# Antibody substitutions against a Pseudomonas immunity protein

The target is immunity protein 10 of a Pseudomonas polymorphic toxin system.

Target sequence: MDSVKILIIKNGKRQSAELLCDSENLSITFVMADGYRNSYFGDDFYKCLGHVREDHRDVTFLCKGAKINVHPSTMSSQMSLGVKAYELTLGKQAFRSDLVSIFDYEENNLTNEPEVQEEFFMRWVESDISDE

Starting antibody Fv, with heavy (HC) and light (LC) chains each numbered sequentially: VH: QVQLQQSGPRLVRPSQTLSLTCAISGDSINKDGRLWSWIRQSPSRGLEWLGRTYYDEKWRNEYAVSVKSRITVNPDTSRNQFTLQLNSVTPEDTALYYCARAGSTFNVFAFDYWGQGTLVTVSS VL: QSALTQPASVSGSPGQSITISCTGTSSDVRLIELLTWYQQHPDKAPKVLLYYVRVRPSGVSSRFSGSKSGNTASLTISGLQAEDQADYHCSSYDRSDGNVFGGGTKLTVL

Co-folded model of the target and the binder:
């Protein structure tokens, strides 16, 4: 069980929240300062964080895992359980230099709808990728 | 154009080591995102992935559980090739062996280029 | 047993559409989300037709399409042609087993 802190905005107030990551059960327990605590399950931590955000649409999650163009590769999902993911640009191949932690701070282009991230990812997969 | 050219013996005796080589042209073995695999095909088991090598800050390997104790896949960057060694073979290892490339970790290990195939018979 | 199950054979007539199924275990739908299809003619290496269930590589005819529902992926070949007579393999990736293949389906064009 690994603990990670992220910043969120709730009711217009920046505050710290805690994510308790359980690699054995593939879950994230979302903990807020007011005592809120709930667990979310998924195929990897990227998807677990997606379920947290779906259940808390009134919260802004200030992390890379909430960014529209951030998605793990298949290998990253399997090997790092989705903690490492890529910042994707349409029409461009993803490289190791595009690798980020889903928990890294981010304030731009965020969504609480994992479907929006998946739609962007499929657009990227289907785009005419320049790889040289 | 990417091409994979296989070489190696076609007959191996039981208990010996099966060794095959895959030479790469039109691509570099250590290019970011490339994954280099050995796959075999037989009537009884169909297609069976055996293992891979790839470069990610260092050379790494991943092997199928069924052969993990007997397999080694080694890169050779100076010759732009990679090898399969399968120890302690039995007649059940008789198959058509392929080397193959997956071009990206996002292509979910889809093999876009294959060698010509080498039919290896394990027999006394 | 294989983690992916395909019918041993399917058949169709020229001009028809046919569908080949690939079913994973009911407990692991992740295999189907990563599903790849290969076409293999006699004495040739397999060739990728689709990956990520439905994405066609450059140069693959739009007559080949893919879909999924639940724990089953489907390859559909529309406007069946004599040249489509081949073996078809589904494939995926699993953390514990690596790359996995279905048993293959022989398509006969009558």
């Amino acid at each position: 069980m690994d603990s990670v802190k992220i910043l969120i905005i709730k009711n217009g107030k920046r505050q710290s929240a805690e994510l308790l990551c359980d690699s054995e059960n593939l879950s994230i327990t979302f903990v807020m300062a007011d005592g809120y605590r709930n667990s979310y399950f998924g195929d990897d931590f990227y998807k677990c964080l997606g379920h947290v955000r779906e259940d808390h649409r009134d919260v802004t999650f200030l992390c890379k895992g909430a960014k529209i163009n951030v998605h793990p590769s298949t290998m990253s999902s399997q090997m790092s359980l989705g903690v490492k993911a890529y910042e994707l640009t349409l029409g461009k191949q993803a490289f190791r230099s595009d690798l980020v932690s889903i928990f890294d701070y981010e304030e731009n282009n965020l969504t609480n709808e994992p479907e929006v991230q998946e739609e962007f990812f499929m657009r990227w997969v289907e785009s005419d990728i320049s790889d040289e | 154009q990417v091409q994979l050219q296989q070489s190696g013996p076609r007959l191996v005796r039981p208990s010996q080591t099966l060794s095959l080589t895959c030479a790469i042209s039109g691509d570099s073995i250590n290019k970011d995102g490339r994954l280099w695999s050995w796959i075999r095909q037989s009537p009884s088991r169909g297609l069976e992935w055996l293992g891979r090598t790839y470069y990610d800050e260092k050379w790494r390997n991943e092997y199928a559980v069924s052969v993990k104790s007997r397999i080694t896949v080694n890169p050779d960057t100076s010759r732009n090739q990679f090898t399969l060694q399968l120890n302690s073979v039995t007649p059940e290892d008789t198959a058509l062996y392929y080397c193959a490339r997956a071009g990206s970790t996002f292509n979910v290990f889809a093999f876009d280029y294959w060698g010509q195939g080498t039919l290896v018979t394990v027999s006394s | 047993q294989s983690a992916l199950t395909q019918p041993a054979s399917v058949s169709g007539s020229p001009g028809q559409s046919i569908t080949i199924s690939c079913t994973g275990t009911s407990s692991d739908v992740r295999l189907i989300e990563l599903l790849t299809w290969y076409q293999q003619h006699p004495d040739k290496a397999p060739k990728v037709l689709l990956y990520y269930v439905r994405v066609r590589p450059s140069g693959v005819s739009s007559r080949f399409s893919g879909s999924k529902s639940g724990n089953t992926a489907s390859l559909t070949i529309s406007g069946l042609q004599a040249e489509d007579q081949a073996d078809y393999h589904c494939s995926s990736y699993d953390r514990s087993d690596g790359n996995v293949f279905g048993g293959g389906t022989k398509l006969t064009v009558l």

All structures and binding changes here come from a computational model that assesses predicted interfaces; none is measured.

## The heavy-chain loops

Is HC K31S with HC G103K positive, negative or null for affinity?

Prediction: Positive, most likely. HC Ser31 gives up the lysine's salt bridge to target Glu132. HC Lys103 hydrogen-bonds to the backbone of target Asp128, where glycine has no lasting contact, and HC Asp32 gains contact with target Phe95. A lysine at 103 may be better placed for this acidic stretch, though neither substitution is tested alone. This variant becomes the baseline.

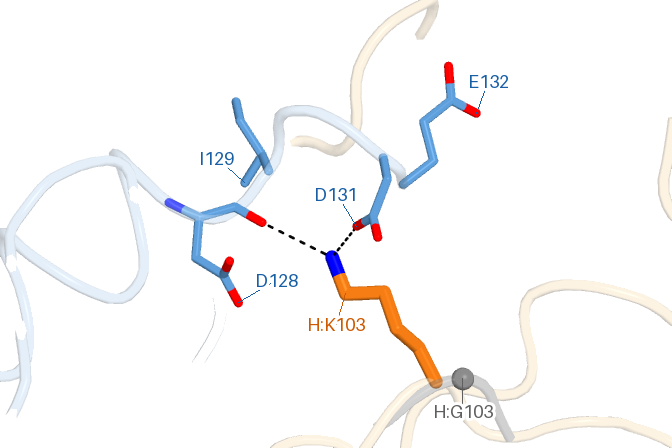
HC G103K is shown with the old residue in gray, the new one in orange, and target Asp128, Ile129, Asp131 and Glu132 in blue. Throughout, dashed lines are the polar contacts of just the one model drawn; the discussion ignores those that don't recur across predictions.

Do HC Y55D and HC F109Y leave the antibody binding the target better or worse than the baseline?

Prediction: Worse. HC position 55 keeps its backbone hydrogen bond to target Arg96, and HC Tyr109 meets target Thr74 more fully than phenylalanine does. However, HC Thr105 trades its hydrogen bonds to target Ser73 and Thr74 and its packing against Met75 for contact with Ala94, suggesting an unfavorable loop shift. Neither substitution is kept.

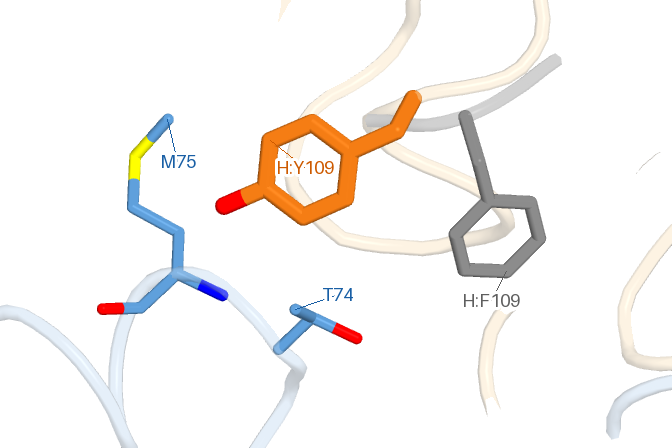
HC F109Y is shown beside target Thr74 and Met75.

What happens to binding when the antibody carries HC T105P and HC V108P?

Prediction: Binding probably improves greatly. HC Pro105 replaces threonine's hydrogen bond to target Ser73 with packing, while keeping the backbone hydrogen bonds to Thr74 and Met75. HC Pro108 rests against target Thr74 and Met75 as valine does, and HC Phe106 gains a backbone hydrogen bond to that threonine. Proline restricts backbone motion, so the pair may hold CDR-H3 in a shape that fits. Both join the baseline.

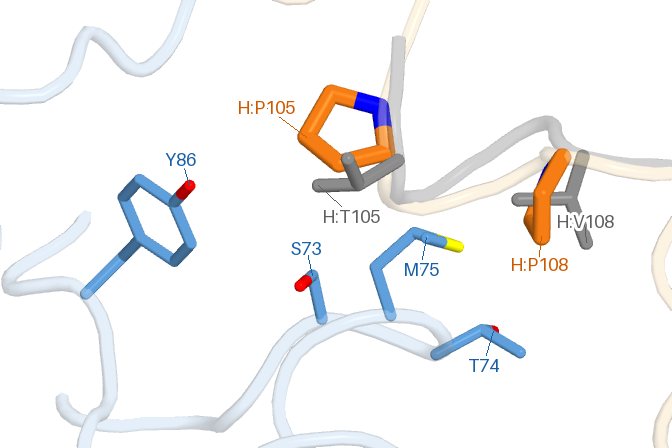
HC T105P and V108P appear with target Ser73, Thr74, Met75 and Tyr86.

How do HC D56E and HC P108T affect recognition of the target?

Prediction: Recognition suffers badly. Neither acid at HC position 56 makes a lasting contact. HC Thr108 only grazes target Thr74, whereas proline lies against Thr74 and Met75, and HC Pro105 loses its backbone hydrogen bonds to those residues. A loosened CDR-H3 is the likelier cause, although the substitutions are not separated. The baseline stands.

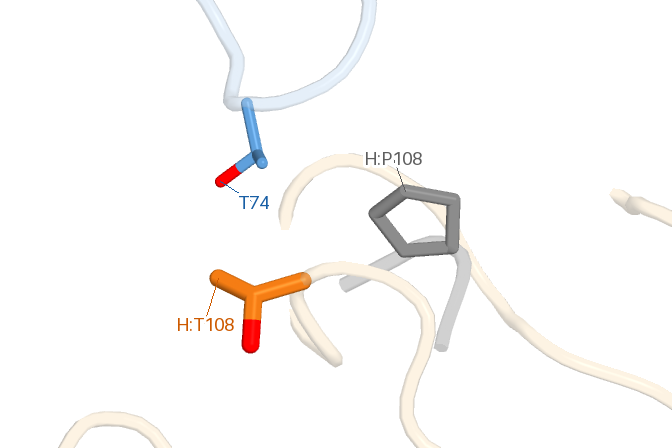
HC P108T is shown near target Thr74, with the old binder laid onto the new pose.

## CDR-H2, CDR-H1 and CDR-L2

Would you rate HC Y54F as positive, negative or null for affinity?

Prediction: Most likely positive. HC Tyr54 contacts target Met75, while phenylalanine reaches Met79 as well. Removing the hydroxyl leaves a nonpolar ring, which plausibly suits these hydrophobic, sulfur-containing side chains better. The substitution is carried forward.

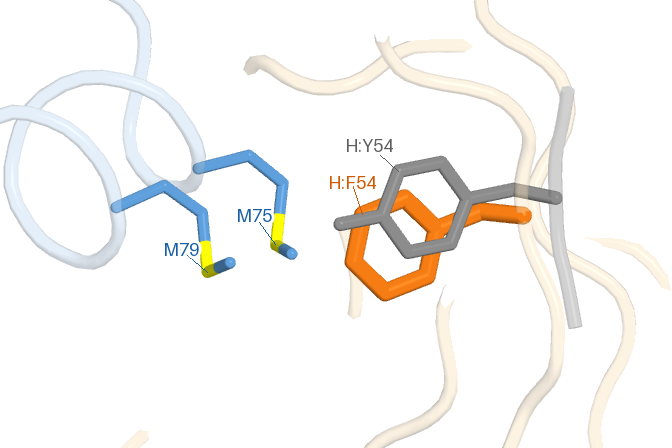
HC Y54F appears beside target Met75 and Met79.

Is binding better or worse with HC D32F and LC Y52L?

Prediction: Worse. HC Phe32 still touches target Phe95 and Arg96 and adds Tyr86, but loses aspartate's salt bridge to Arg96 and hydrogen bond to its backbone. The salt bridge from HC Glu57 to target Lys84 also goes. LC Leu52 retains tyrosine's partners, target Phe121 and Val125. Extra packing seems not to repay the lost polar contacts, though the smaller leucine may also matter. Both substitutions are dropped.

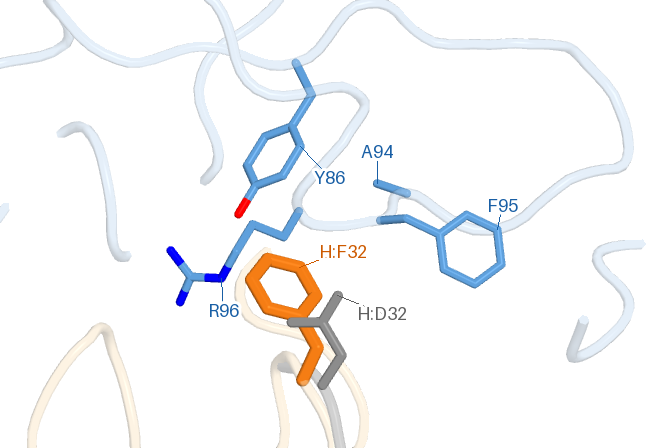
HC D32F is shown among target Tyr86, Ala94, Phe95 and Arg96.

## CDR-H3 and the surface it faces

What becomes of binding with HC K103T and HC F109P?

Prediction: It probably deteriorates sharply. HC Thr103 loses the contact that lysine makes with target Glu132 in the baseline. HC Pro109 adds target Met75 to phenylalanine's contact with Thr74, but HC Pro105 loses its backbone hydrogen bond to Thr74 and exchanges packing on target Ser73 for a backbone hydrogen bond. A further proline may distort the loop, and losing the lysine may add to the cost. The baseline is unchanged.

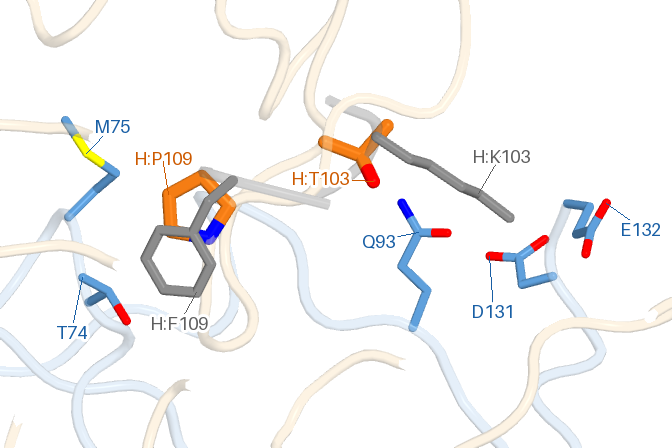
HC F109P and K103T appear with target Thr74, Met75, Gln93, Asp131 and Glu132.

What is the effect of HC F106A on recognition?

Prediction: Recognition suffers severely. HC Phe106 nestles among target Pro72, Ser73, Tyr86, Ala94, Phe121 and Trp124, of which alanine reaches only Trp124. HC Pro105 shifts toward target Tyr86, Ala94 and Trp124, losing its backbone hydrogen bonds to Thr74 and Met75. This lone substitution suggests that the ring both fills an aromatic pocket and positions the loop. Phenylalanine stays.

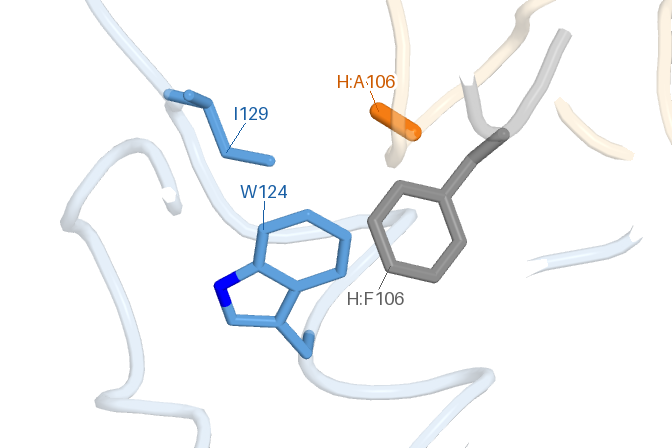
HC F106A is shown with target Trp124 and Ile129, the old binder overlaid on the new pose.

Does HC P105L count as positive, negative or null for affinity?

Prediction: Negative, most likely. HC Leu105 preserves the backbone hydrogen bonds to target Thr74 and Met75 and the packing against Met75, but loses proline's contact with Ser73. Proline's compact, constrained ring appears to offer something that a larger hydrophobic side chain cannot. The baseline keeps it.

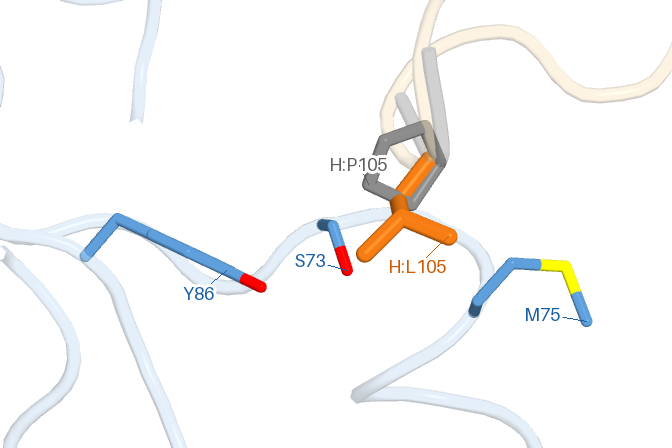
HC P105L appears beside target Ser73, Met75 and Tyr86.

Does a variant with HC F106M and LC Y93E bind better or worse than the baseline?

Prediction: Far worse. HC Met106 reaches much of phenylalanine's pocket, yet its backbone hydrogen bond to target Thr74 is lost, as are those from HC Pro105 to Thr74 and Met75. LC Glu93 still touches target Thr74 but loses tyrosine's packing and hydrogen bond with Gln78. A flexible chain may seat CDR-H3 less well than a ring, though either substitution could be responsible. Neither is adopted.

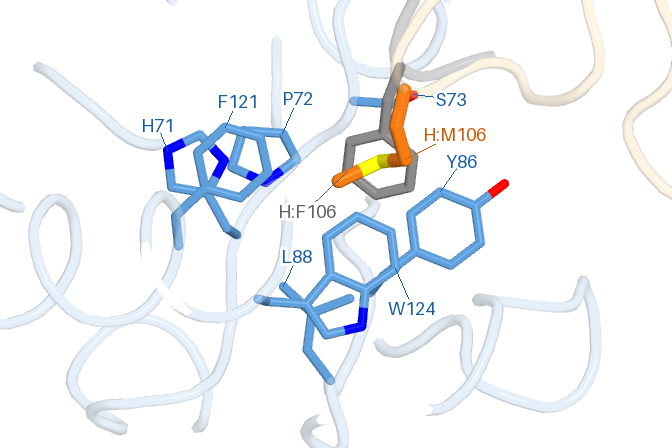
HC F106M is shown among target His71, Pro72, Ser73, Tyr86, Leu88, Phe121 and Trp124.

How does binding respond to HC F106I with LC R30K?

Prediction: It probably weakens greatly. HC Ile106 touches only target Trp124 and Ile129, leaving most of phenylalanine's partners, and HC Pro105 again loses its backbone hydrogen bonds. LC Lys30 turns arginine's packing against target Asp43 into a salt bridge, without rescuing the variant. Branched isoleucine seems a poor replacement for a flat ring, despite being hydrophobic. The baseline holds.

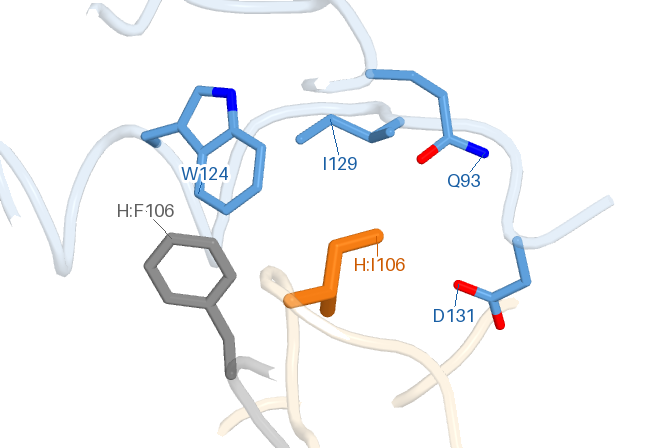
HC F106I appears with target Gln93, Trp124, Ile129 and Asp131, the old binder superimposed on the new pose.

## The loops around CDR-H3

How well does the antibody recognise the target after HC R60K?

Prediction: Recognition looks essentially the same. HC Arg60 only brushes target Met79, and lysine makes no lasting contact. Exchanging positive side chains at such a marginal site plausibly changes little. Arginine remains in the baseline.

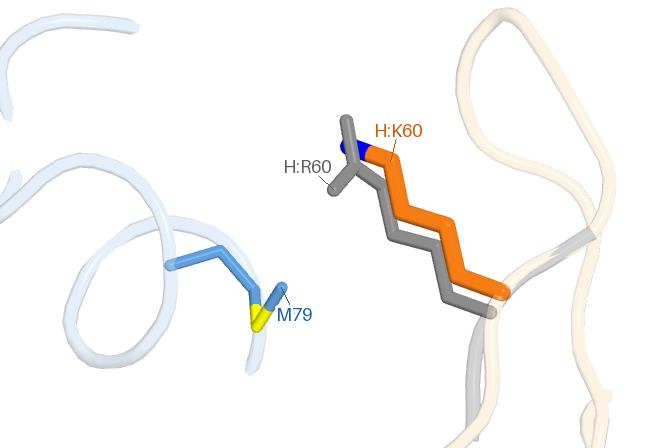
HC R60K is shown near target Met79.

Are HC D32Y and HC K103T together positive, negative or null for affinity?

Prediction: Most likely negative. HC Tyr32 keeps aspartate's packing against target Phe95 and Arg96 and its hydrogen bond to the Arg96 backbone, and adds a hydrogen bond to Tyr86. Being neutral, it cannot keep the salt bridge. HC Thr103 loses contact with target Glu132, and HC Glu57 loses its salt bridge to target Lys84. Weaker charge pairing is a reasonable explanation, but cannot be assigned to one substitution. Both are discarded.

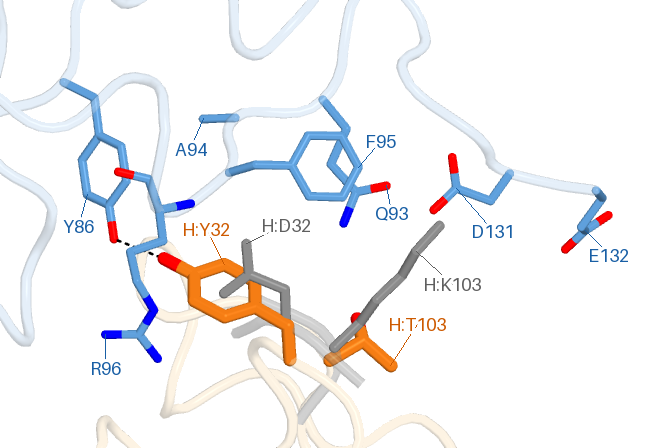
HC D32Y and K103T appear with target Tyr86, Phe95, Arg96, Asp131 and Glu132.

With LC L34T and LC R95T, does the antibody bind the target better or worse than the baseline?

Prediction: Worse. LC Arg95 hydrogen-bonds with target Asp43, Ser77 and Gln78, while LC Leu34 only skims target Thr74. Neither new threonine holds a contact. The arginine's network is probably the greater loss, since threonine lacks its reach and its array of hydrogen-bond donors. The baseline is retained.

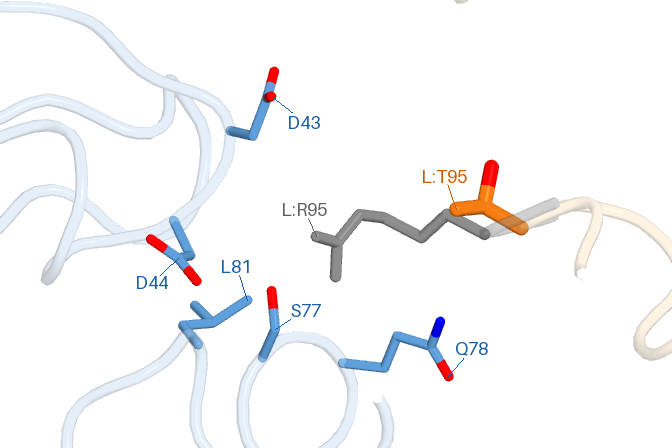
LC R95T is shown beside target Asp43, Asp44, Ser77, Gln78 and Leu81.

What happens to binding with HC F54L and HC R60M?

Prediction: Binding probably stays level. HC Leu54 gives up phenylalanine's contact with target Met79 and scarcely reaches Met75. Meanwhile, HC Met60 settles against target Met79, which arginine only brushes. The hydrophobic gain may offset the loss. With no clear advantage, the variant is not carried forward.

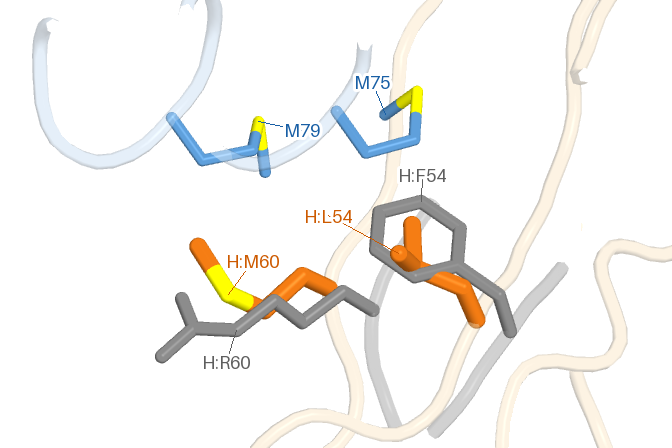
HC F54L and R60M appear with target Met75 and Met79.

What do HC F54I and LC S58M do to recognition?

Prediction: Recognition suffers. HC Ile54 loses phenylalanine's contacts with target Met75 and Met79, while LC Met58, replacing a serine with no lasting contact, only grazes target Ile129. HC Arg60 gains packing against target Met79, but the salt bridge from HC Glu57 to target Lys84 disappears. Losing the ring beside the methionines is the likelier cause. Neither substitution is kept.

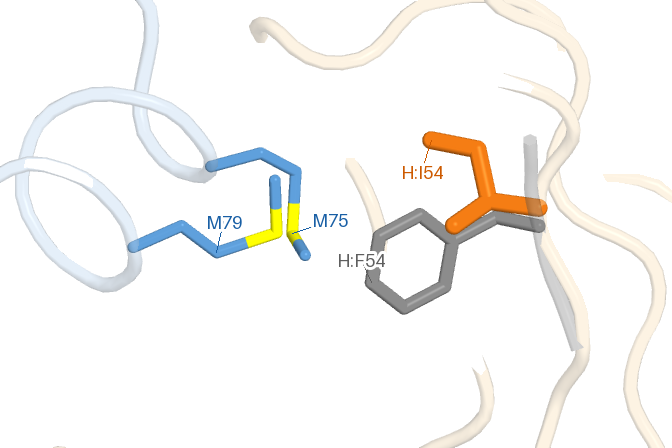
HC F54I is shown near target Met75 and Met79.

## The whole interface

The best design carries HC K31S, Y54F, G103K, T105P and V108P, with the light chain unchanged. It is predicted to bind far better than the starting antibody, and its interface is modelled with confidence.

Final sequence: VH: QVQLQQSGPRLVRPSQTLSLTCAISGDSINSDGRLWSWIRQSPSRGLEWLGRTFYDEKWRNEYAVSVKSRITVNPDTSRNQFTLQLNSVTPEDTALYYCARAKSPFNPFAFDYWGQGTLVTVSS VL: QSALTQPASVSGSPGQSITISCTGTSSDVRLIELLTWYQQHPDKAPKVLLYYVRVRPSGVSSRFSGSKSGNTASLTISGLQAEDQADYHCSSYDRSDGNVFGGGTKLTVL

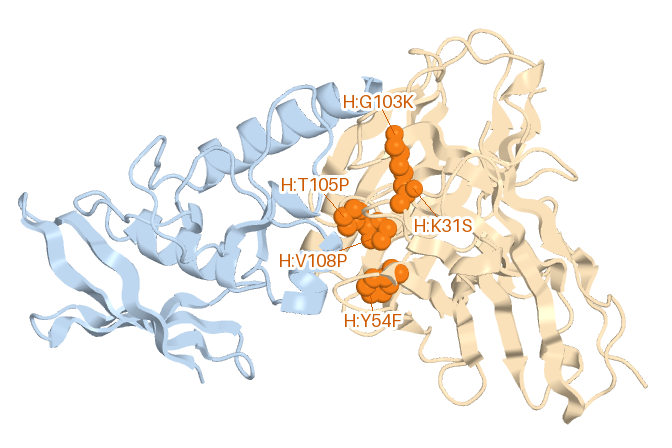
The final complex shows the target in pale blue and the binder in pale orange, with side chains that differ from the start as orange spheres.

The predictions favor a CDR-H3 whose backbone hydrogen-bonds to target Thr74 and Met75, with HC Phe106 in the pocket lined by target Tyr86, Phe121 and Trp124. Prolines at HC 105 and 108 appear to support this arrangement. Beside it, target Met75 and Met79 favor nonpolar cover, supplied by HC Phe54 or about equally by HC Leu54 with Met60.

Around this center, the favored design keeps polar partners: acidic HC Asp32 for target Arg96, basic HC Lys103 near target Glu132, LC Tyr93 for target Gln78, and the long LC Arg95 for target Asp43, Ser77 and Gln78. The evidence for these comes from paired substitutions, so their individual importance is less certain.

The predictions argue against alanine at HC 106 and leucine at HC 105. Paired variants also caution against methionine or isoleucine at HC 106, threonine at HC 108, proline or tyrosine at HC 109, isoleucine at HC 54, and aromatic replacements for HC Asp32. Above all, they favor preserving the loop's backbone contacts: every variant that loses the hydrogen bond from HC position 105 to target Thr74 is predicted to bind worse, whatever it gains elsewhere.